# A nanobody at the surface of a VOC family protein

Let's begin with the starting design, a nanobody of 122 residues, and its target, a VOC family protein from Pseudomonadota.

The target: MIHHFSIPARDPAAVAAVLAEMIGGRAFRFPGPLPGAAMAVSGDPHGTMIEVYPDSVAMARGEGDEPVSYIPVPTDDRCMPFHALLSVPLDCAAIEAVGNRAGWRTRLFGRAAPGLPPVFHVIEVWVENRILLEVVPADLIGVYETYMQFERMDALHLSL

The starting nanobody: QVQLQESGGGLVQPGGSLRLSCAASGYISKYSSMNWVRQAPGEGREWVSGIFLPGGLKYYADSVKGRFTIARDNVKNTLYLLMDSLKSDDTAVYYCARNDLGSVLLDFFDYWGQGTQVTVSS

Structure prediction before any mutation:
Amino acid sequence: MIHHFSIPARDPAAVAAVLAEMIGGRAFRFPGPLPGAAMAVSGDPHGTMIEVYPDSVAMARGEGDEPVSYIPVPTDDRCMPFHALLSVPLDCAAIEAVGNRAGWRTRLFGRAAPGLPPVFHVIEVWVENRILLEVVPADLIGVYETYMQFERMDALHLSL
Amino acid sequence: QVQLQESGGGLVQPGGSLRLSCAASGYISKYSSMNWVRQAPGEGREWVSGIFLPGGLKYYADSVKGRFTIARDNVKNTLYLLMDSLKSDDTAVYYCARNDLGSVLLDFFDYWGQGTQVTVSS
Repeated sequence: MIHHFSIPARDPAAVAAVLAEMIGGRAFRFPGPLPGAAMAVSGDPHGTMIEVYPDSVAMARGEGDEPVSYIPVPTDDRCMPFHALLSVPLDCAAIEAVGNRAGWRTRLFGRAAPGLPPVFHVIEVWVENRILLEVVPADLIGVYETYMQFERMDALHLSL
Repeated sequence: QVQLQESGGGLVQPGGSLRLSCAASGYISKYSSMNWVRQAPGEGREWVSGIFLPGGLKYYADSVKGRFTIARDNVKNTLYLLMDSLKSDDTAVYYCARNDLGSVLLDFFDYWGQGTQVTVSS
């Protein structure tokens, strides 16, 4: 499964703190080469966590035997298609409370194909009002898990 | 132990109104959806309307939007469907159905009532 991913932020430490509260974990400085990077660590047995990097840098591929590097980029407020869905140990009201205290747009929505009723529901948490995380109480994730199966995707004729 | 019992069906003229009720007994998850589904003679089941209990989010099929209103009485555990401006196309058996994880897709519903007949006839 996915053990971690990163998101950009204007204030990585503040974002990591809010995300840590949401996932029932703790926030830490990230021990990589970037000053100001942070991480929200879940405390689960798998080391699940979210890295939060300054939005002034991007990852670039290395050449030959060199690993990923970090390059300066201009900061901006552009939208991006990246998002992730998380299940968390909070109920809907608690998720909304955490996001609202941070000043982030945080709102419950259904998810559906056009013209169809919702398959499942998520709370859209807009990190710094820029980056979408879909956040779902762990007690509610079972519908998503039942839906996102090969047999369902085949029945909907979605195989590439 | 969960039981759903519909009532309030009957015969009405086109343009008329009916209110359906669904009494629910037993445990209902706070993440449930509660739904109305109809089946016309010789046709498959059609989802009509639903409530996702967190936030009280209400959804309607396009065929009934603006004419039907779904509501829930949390104290009585009763689901309602107020049907206005009824058409002959609304003739069907109406079922109350529920999913404990909030889906409003038909094949996810865990619990079904026995249905109540609505007939719209001139």

Numbering runs sequentially along each chain, without an antibody scheme. Every structure and outcome here reflects a computer model's picture of the interface, and none was measured in a lab.

The binder sat with all three CDR loops on a largely hydrophobic surface. In CDR1, K30 formed a salt bridge with target D91, and Y31 lay against target P137, D139 and L140. In CDR2, F52, L57 and Y59 gathered around the target's strand residues L108 and H121, while framework W47 met target P117. CDR3 stretched from the target's P117 to V119 segment across a helical face bearing V143, T146 and Y147, and binder D107 paired with target R152.

Each variant was made from, and compared with, the best design up to that point, which I'll call the parent sequence.

## The strands and the helical face

The first variant combined F52S and G102Y. Relative to the parent sequence, the pair weakened the predicted association with the target. Binder F52 had rested on target L108, H121 and L140, whereas G102 in CDR3 had only grazed that histidine. The variant could not be placed reliably, so its new contacts were unknown. Losing a ring may have uncovered the hydrophobic patch, or replacing glycine with tyrosine may have crowded the loop.

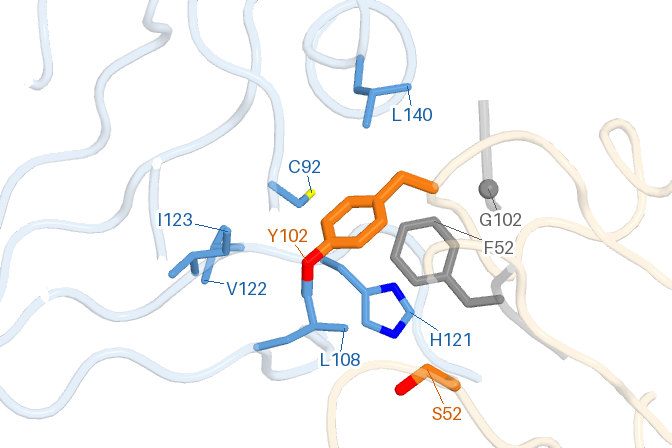
Binder F52S and G102Y near target L108, H121 and L140, with old side chains in gray, new ones in orange and target residues in blue. The close-ups each come from a single predicted structure, whose polar contacts are dashed; the description keeps to bonds found in a majority of the models.

Next came L101I and F108L, both in CDR3, and our model estimated that they diminished binding. Binder L101 had covered target G142 and V143, and F108 had spanned target V143, T146, Y147 and R152. No dependable arrangement emerged afterward. Both substitutions preserved hydrophobic character, which suggests that shape mattered: isoleucine branches closer to the backbone, and leucine lacks a ring's broad face.

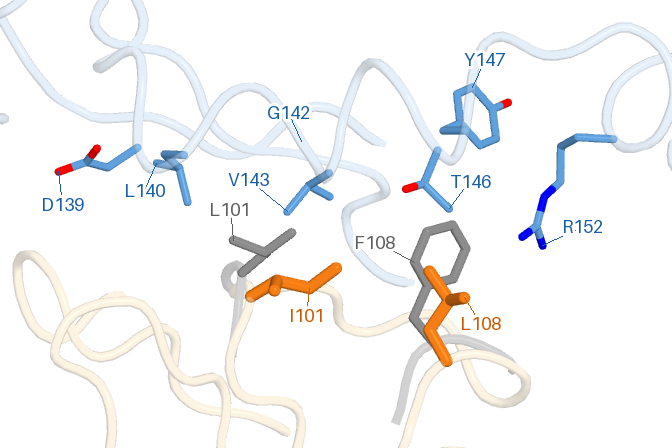
Binder L101I and F108L beside target G142, V143, T146, Y147 and R152.

The binder bearing F52T alone was predicted to stick to the target less well than the parent sequence. Its placement became uncertain, and here we can attribute that to one position. Threonine is small and partly polar, and probably could not bridge target L108, H121 and L140 as phenylalanine had.

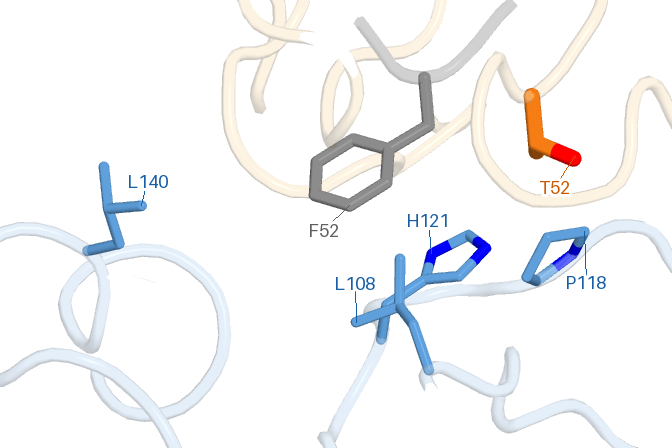
Binder F52T among target L108, P118, H121 and L140.

With Y59T and F108W, the binder underperformed the parent sequence in the prediction. Binder Y59 had leaned on target P118 and H121 and hydrogen bonded to the histidine. Threonine may have been too short for that job, or tryptophan too bulky for the site by target T146 and Y147. The modelled complex was too uncertain to tell us.

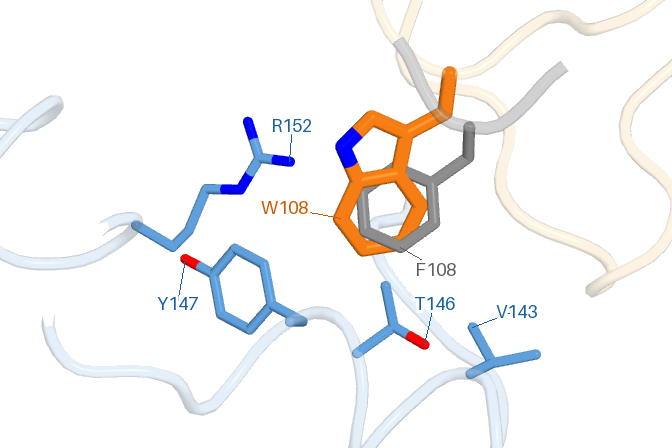
Binder F108W beside target V143, T146, Y147 and R152.

For Y31V with F52Y, predicted affinity fell below that of the parent sequence, and no trustworthy contacts could be read. Valine offered much less surface to the site by target P137, D139 and L140. Tyrosine kept the ring at binder position 52 but added a hydroxyl, which could be costly to bury near target L108. Either might have been responsible.

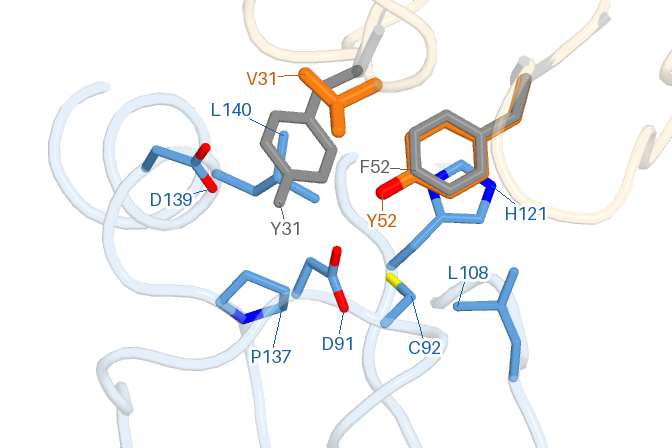
Binder Y31V and F52Y with target L108, H121, P137, D139 and L140.

## CDR1 and the surface around target L140

After M34T, modelled binding remained comparable. Neither methionine nor threonine at this CDR1 position made lasting contact with the target, consistent with a side chain that usually points into the nanobody's own core. The starting design stayed on as the parent sequence.

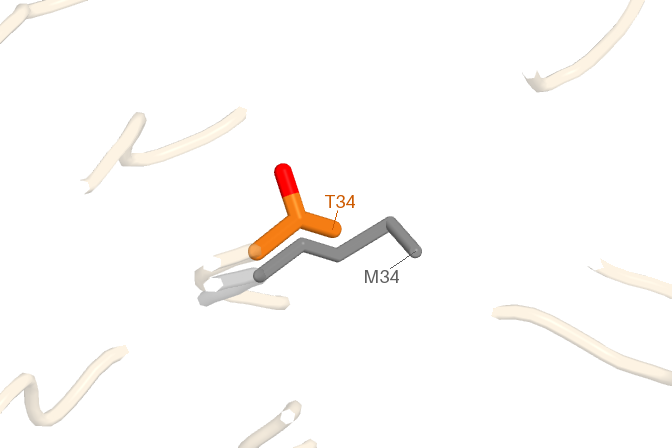
Binder M34T, with no target residue near enough to be drawn.

Together, K30N and L101R weakened the computed association relative to the parent sequence. Asparagine removed the charge that binder K30 had offered to target D91, and arginine brought a bulky charged group to where leucine had covered target G142 and V143. Both were plausible costs, but the model settled on no convincing geometry.

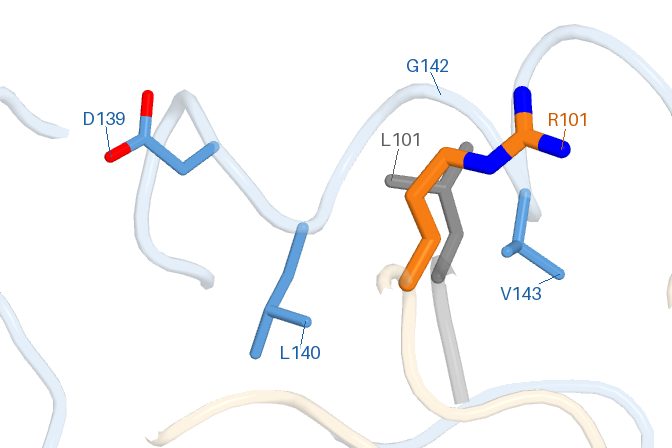
Binder L101R near target D139, L140, G142 and V143.

The model estimated that Y31F with Y59V diminished binding, and it left the binder's position in doubt. Phenylalanine retained the ring that had lain on target P137 and L140, losing only a hydroxyl. Valine gave up both the ring and the group that had hydrogen bonded to target H121. That was the larger chemical change, although neither substitution was tried alone.

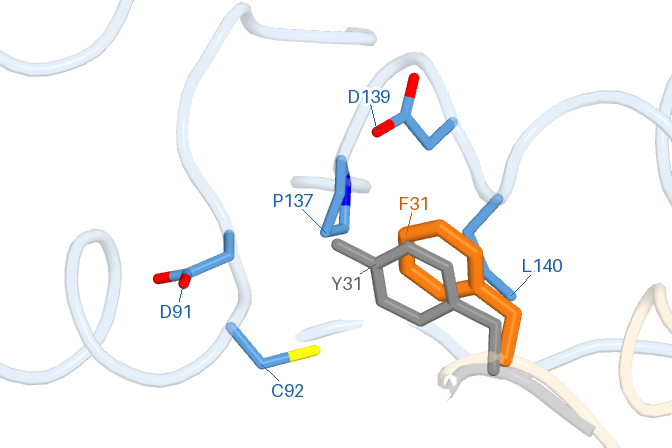
Binder Y31F, laid onto the earlier design's pose, near target D91, C92, P137, D139 and L140.

A binder carrying Y31M and L101I was expected to hold the target less well than the parent sequence. Its contacts could not be assigned with confidence. Flexible methionine may have been a poor replacement for a flat ring against target P137 and L140. L101I, beside target G142 and V143, had now appeared in two weaker variants, though always with another substitution.

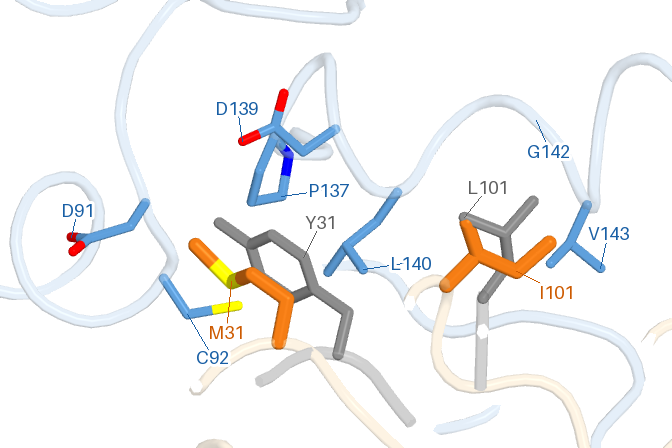
Binder Y31M and L101I with target P137, D139, L140, G142 and V143.

## CDR2, CDR3 and the surface around target V119

When F52Q and L105I were assessed, the modelled binder underperformed the parent sequence. No clear docking emerged. Glutamine put a polar amide in place of the ring that had covered target L108 and L140, echoing the earlier loss of that ring. However, isoleucine also reshaped a CDR3 side chain that had touched target V119 and Y147.

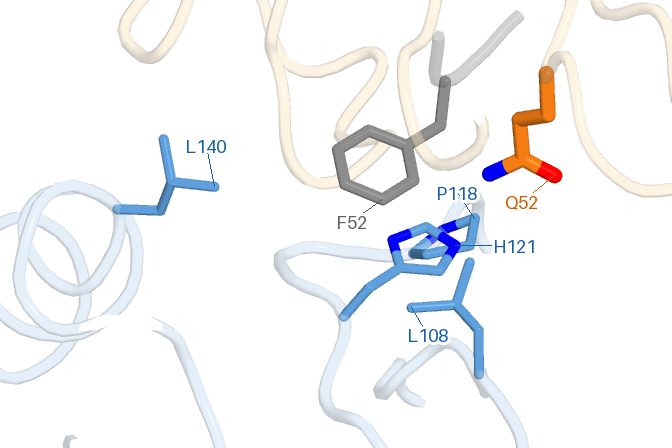
Binder F52Q among target L108, P118, H121 and L140.

With S32A and L101K, predicted affinity stayed about level with the parent sequence. Binder position 32, in CDR1, had no persistent target contact before or after. K101 still lay against target V143 and now hydrogen bonded to the backbone of target D139, while binder V104 lost its backbone hydrogen bond with target P118. Lysine's hydrocarbon stem apparently stood in for leucine, and the gains and losses may have balanced. Neither substitution was carried forward.

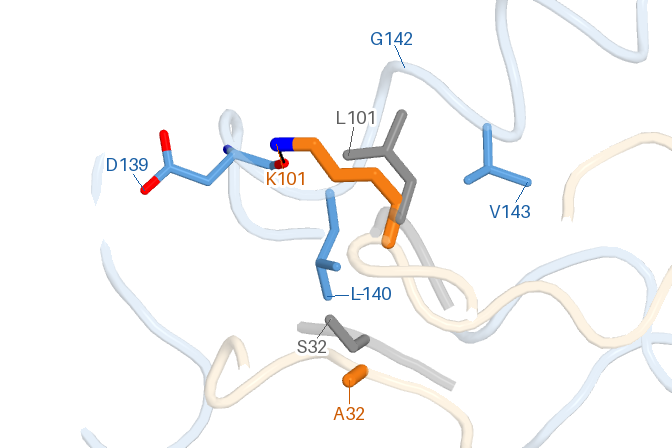
Binder S32A and L101K, with target D139, L140, G142 and V143.

After F52Y and S103G, computed binding deteriorated. Binder S103 had hydrogen bonded to the backbone of target V119 and touched target V143, and the variant gave no reliable structure for comparison. Glycine removed the serine hydroxyl and may have loosened CDR3. F52Y had also featured in an earlier weaker pair, so it remained a suspect.

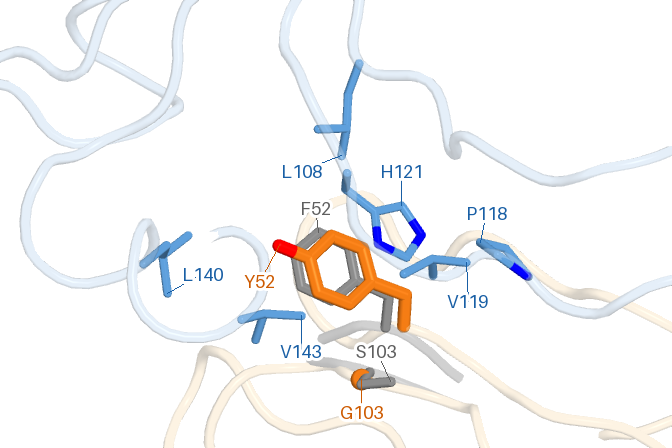
Binder F52Y and S103G near target L108, V119, H121, L140 and V143.

Relative to the parent sequence, P54G with L105V strengthened the predicted association. In CDR2, glycine only brushed target C92 and L108, as proline had. In CDR3, V105 kept target V119 but exchanged target Y147 for P117, and binder F108 now reached target V119 too. The shorter side chain may have let the loop settle differently, though added freedom in CDR2 could also have contributed. This variant became the parent sequence.

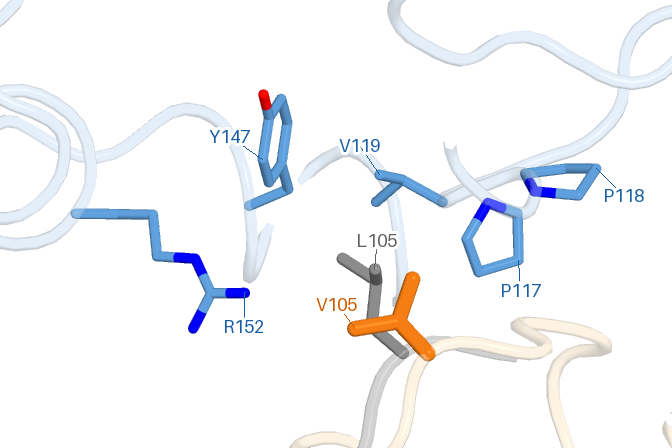
Binder L105V with target P117, P118, V119, Y147 and R152.

On that background, our model estimated that V104L boosted binding by a large margin. Like valine, binder L104 lay against target P117 and P118 and shared a backbone hydrogen bond with the latter. The unchanged contacts did not explain the gain, although leucine's longer reach may have covered the proline rings more snugly. The substitution was carried into the new parent sequence.

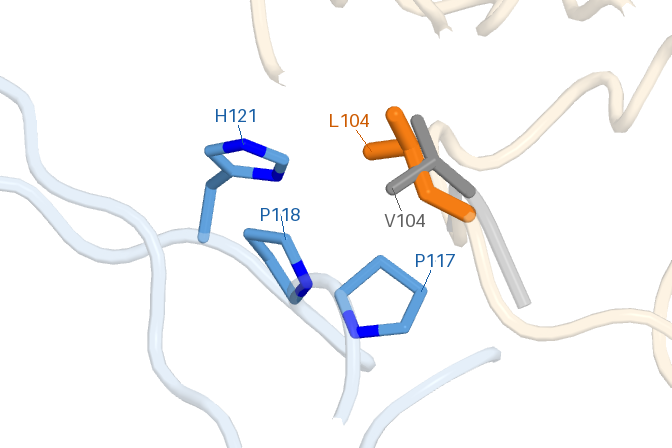
Binder V104L beside target P117, P118 and H121.

## The rim near target C92

The binder bearing M34T and G54P was predicted to stick better than the parent sequence, and both substitutions were kept. T34 again made no lasting target contact. The restored P54 skimmed target C92 and L108, where the parent's glycine had skimmed only L108. Elsewhere, binder L101 gained contact with target L140, and binder Y31 lost a hydrogen bond it had acquired to the backbone of target C92. Proline may have steadied CDR2, but M34T had been neutral only in a different background, so we cannot divide the credit.

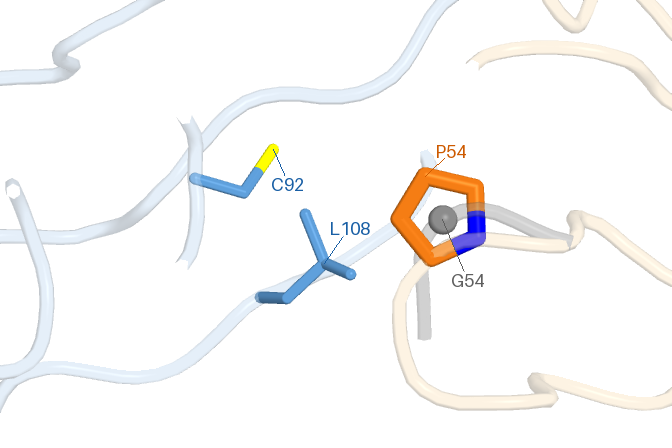
Binder G54P near target C92 and L108.

## The whole interface

That variant was the best overall, with predicted binding far better than at the start and a confidently modelled interface. Because position 54 had returned to proline, it differed from the starting design only by M34T, V104L and L105V.

Its sequence: QVQLQESGGGLVQPGGSLRLSCAASGYISKYSSTNWVRQAPGEGREWVSGIFLPGGLKYYADSVKGRFTIARDNVKNTLYLLMDSLKSDDTAVYYCARNDLGSLVLDFFDYWGQGTQVTVSS

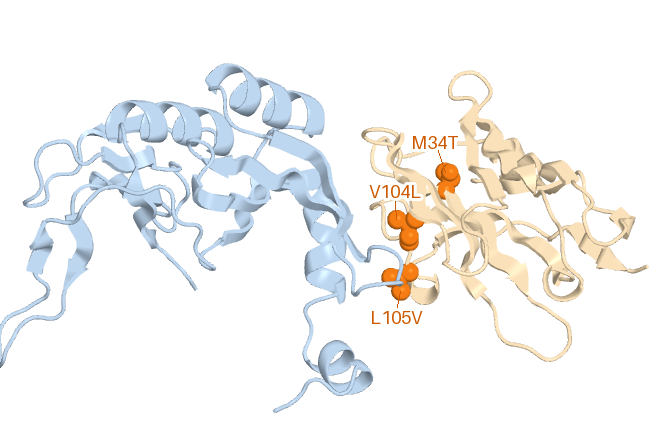
The whole final complex, with the target in pale blue, the binder in pale orange and the side chains from M34T, V104L and L105V as orange spheres.

So what did this target want? The predictions favored well-fitted hydrophobic side chains. The clearest cases were leucine at binder position 104, against target P117 and P118, and phenylalanine at 52, against target L108 and H121. The best design also set binder V105 on target V119 and binder F108 across the helical face, with Y31 and Y59 supplying further rings, although those positions were only varied in pairs. Binder position 101 accepted leucine or, alongside S32A, lysine.

Around that core, the favored design retained salt bridges from binder K30 and D107 to target D91 and R152, and hydrogen bonds from binder Y59 and S103 to target H121 and the V119 backbone. The predictions argued against a small polar residue at binder position 52. More tentatively, they argued against shrinking the other interface rings, stripping away those polar partners, or assuming that one hydrophobic side chain would fit like another.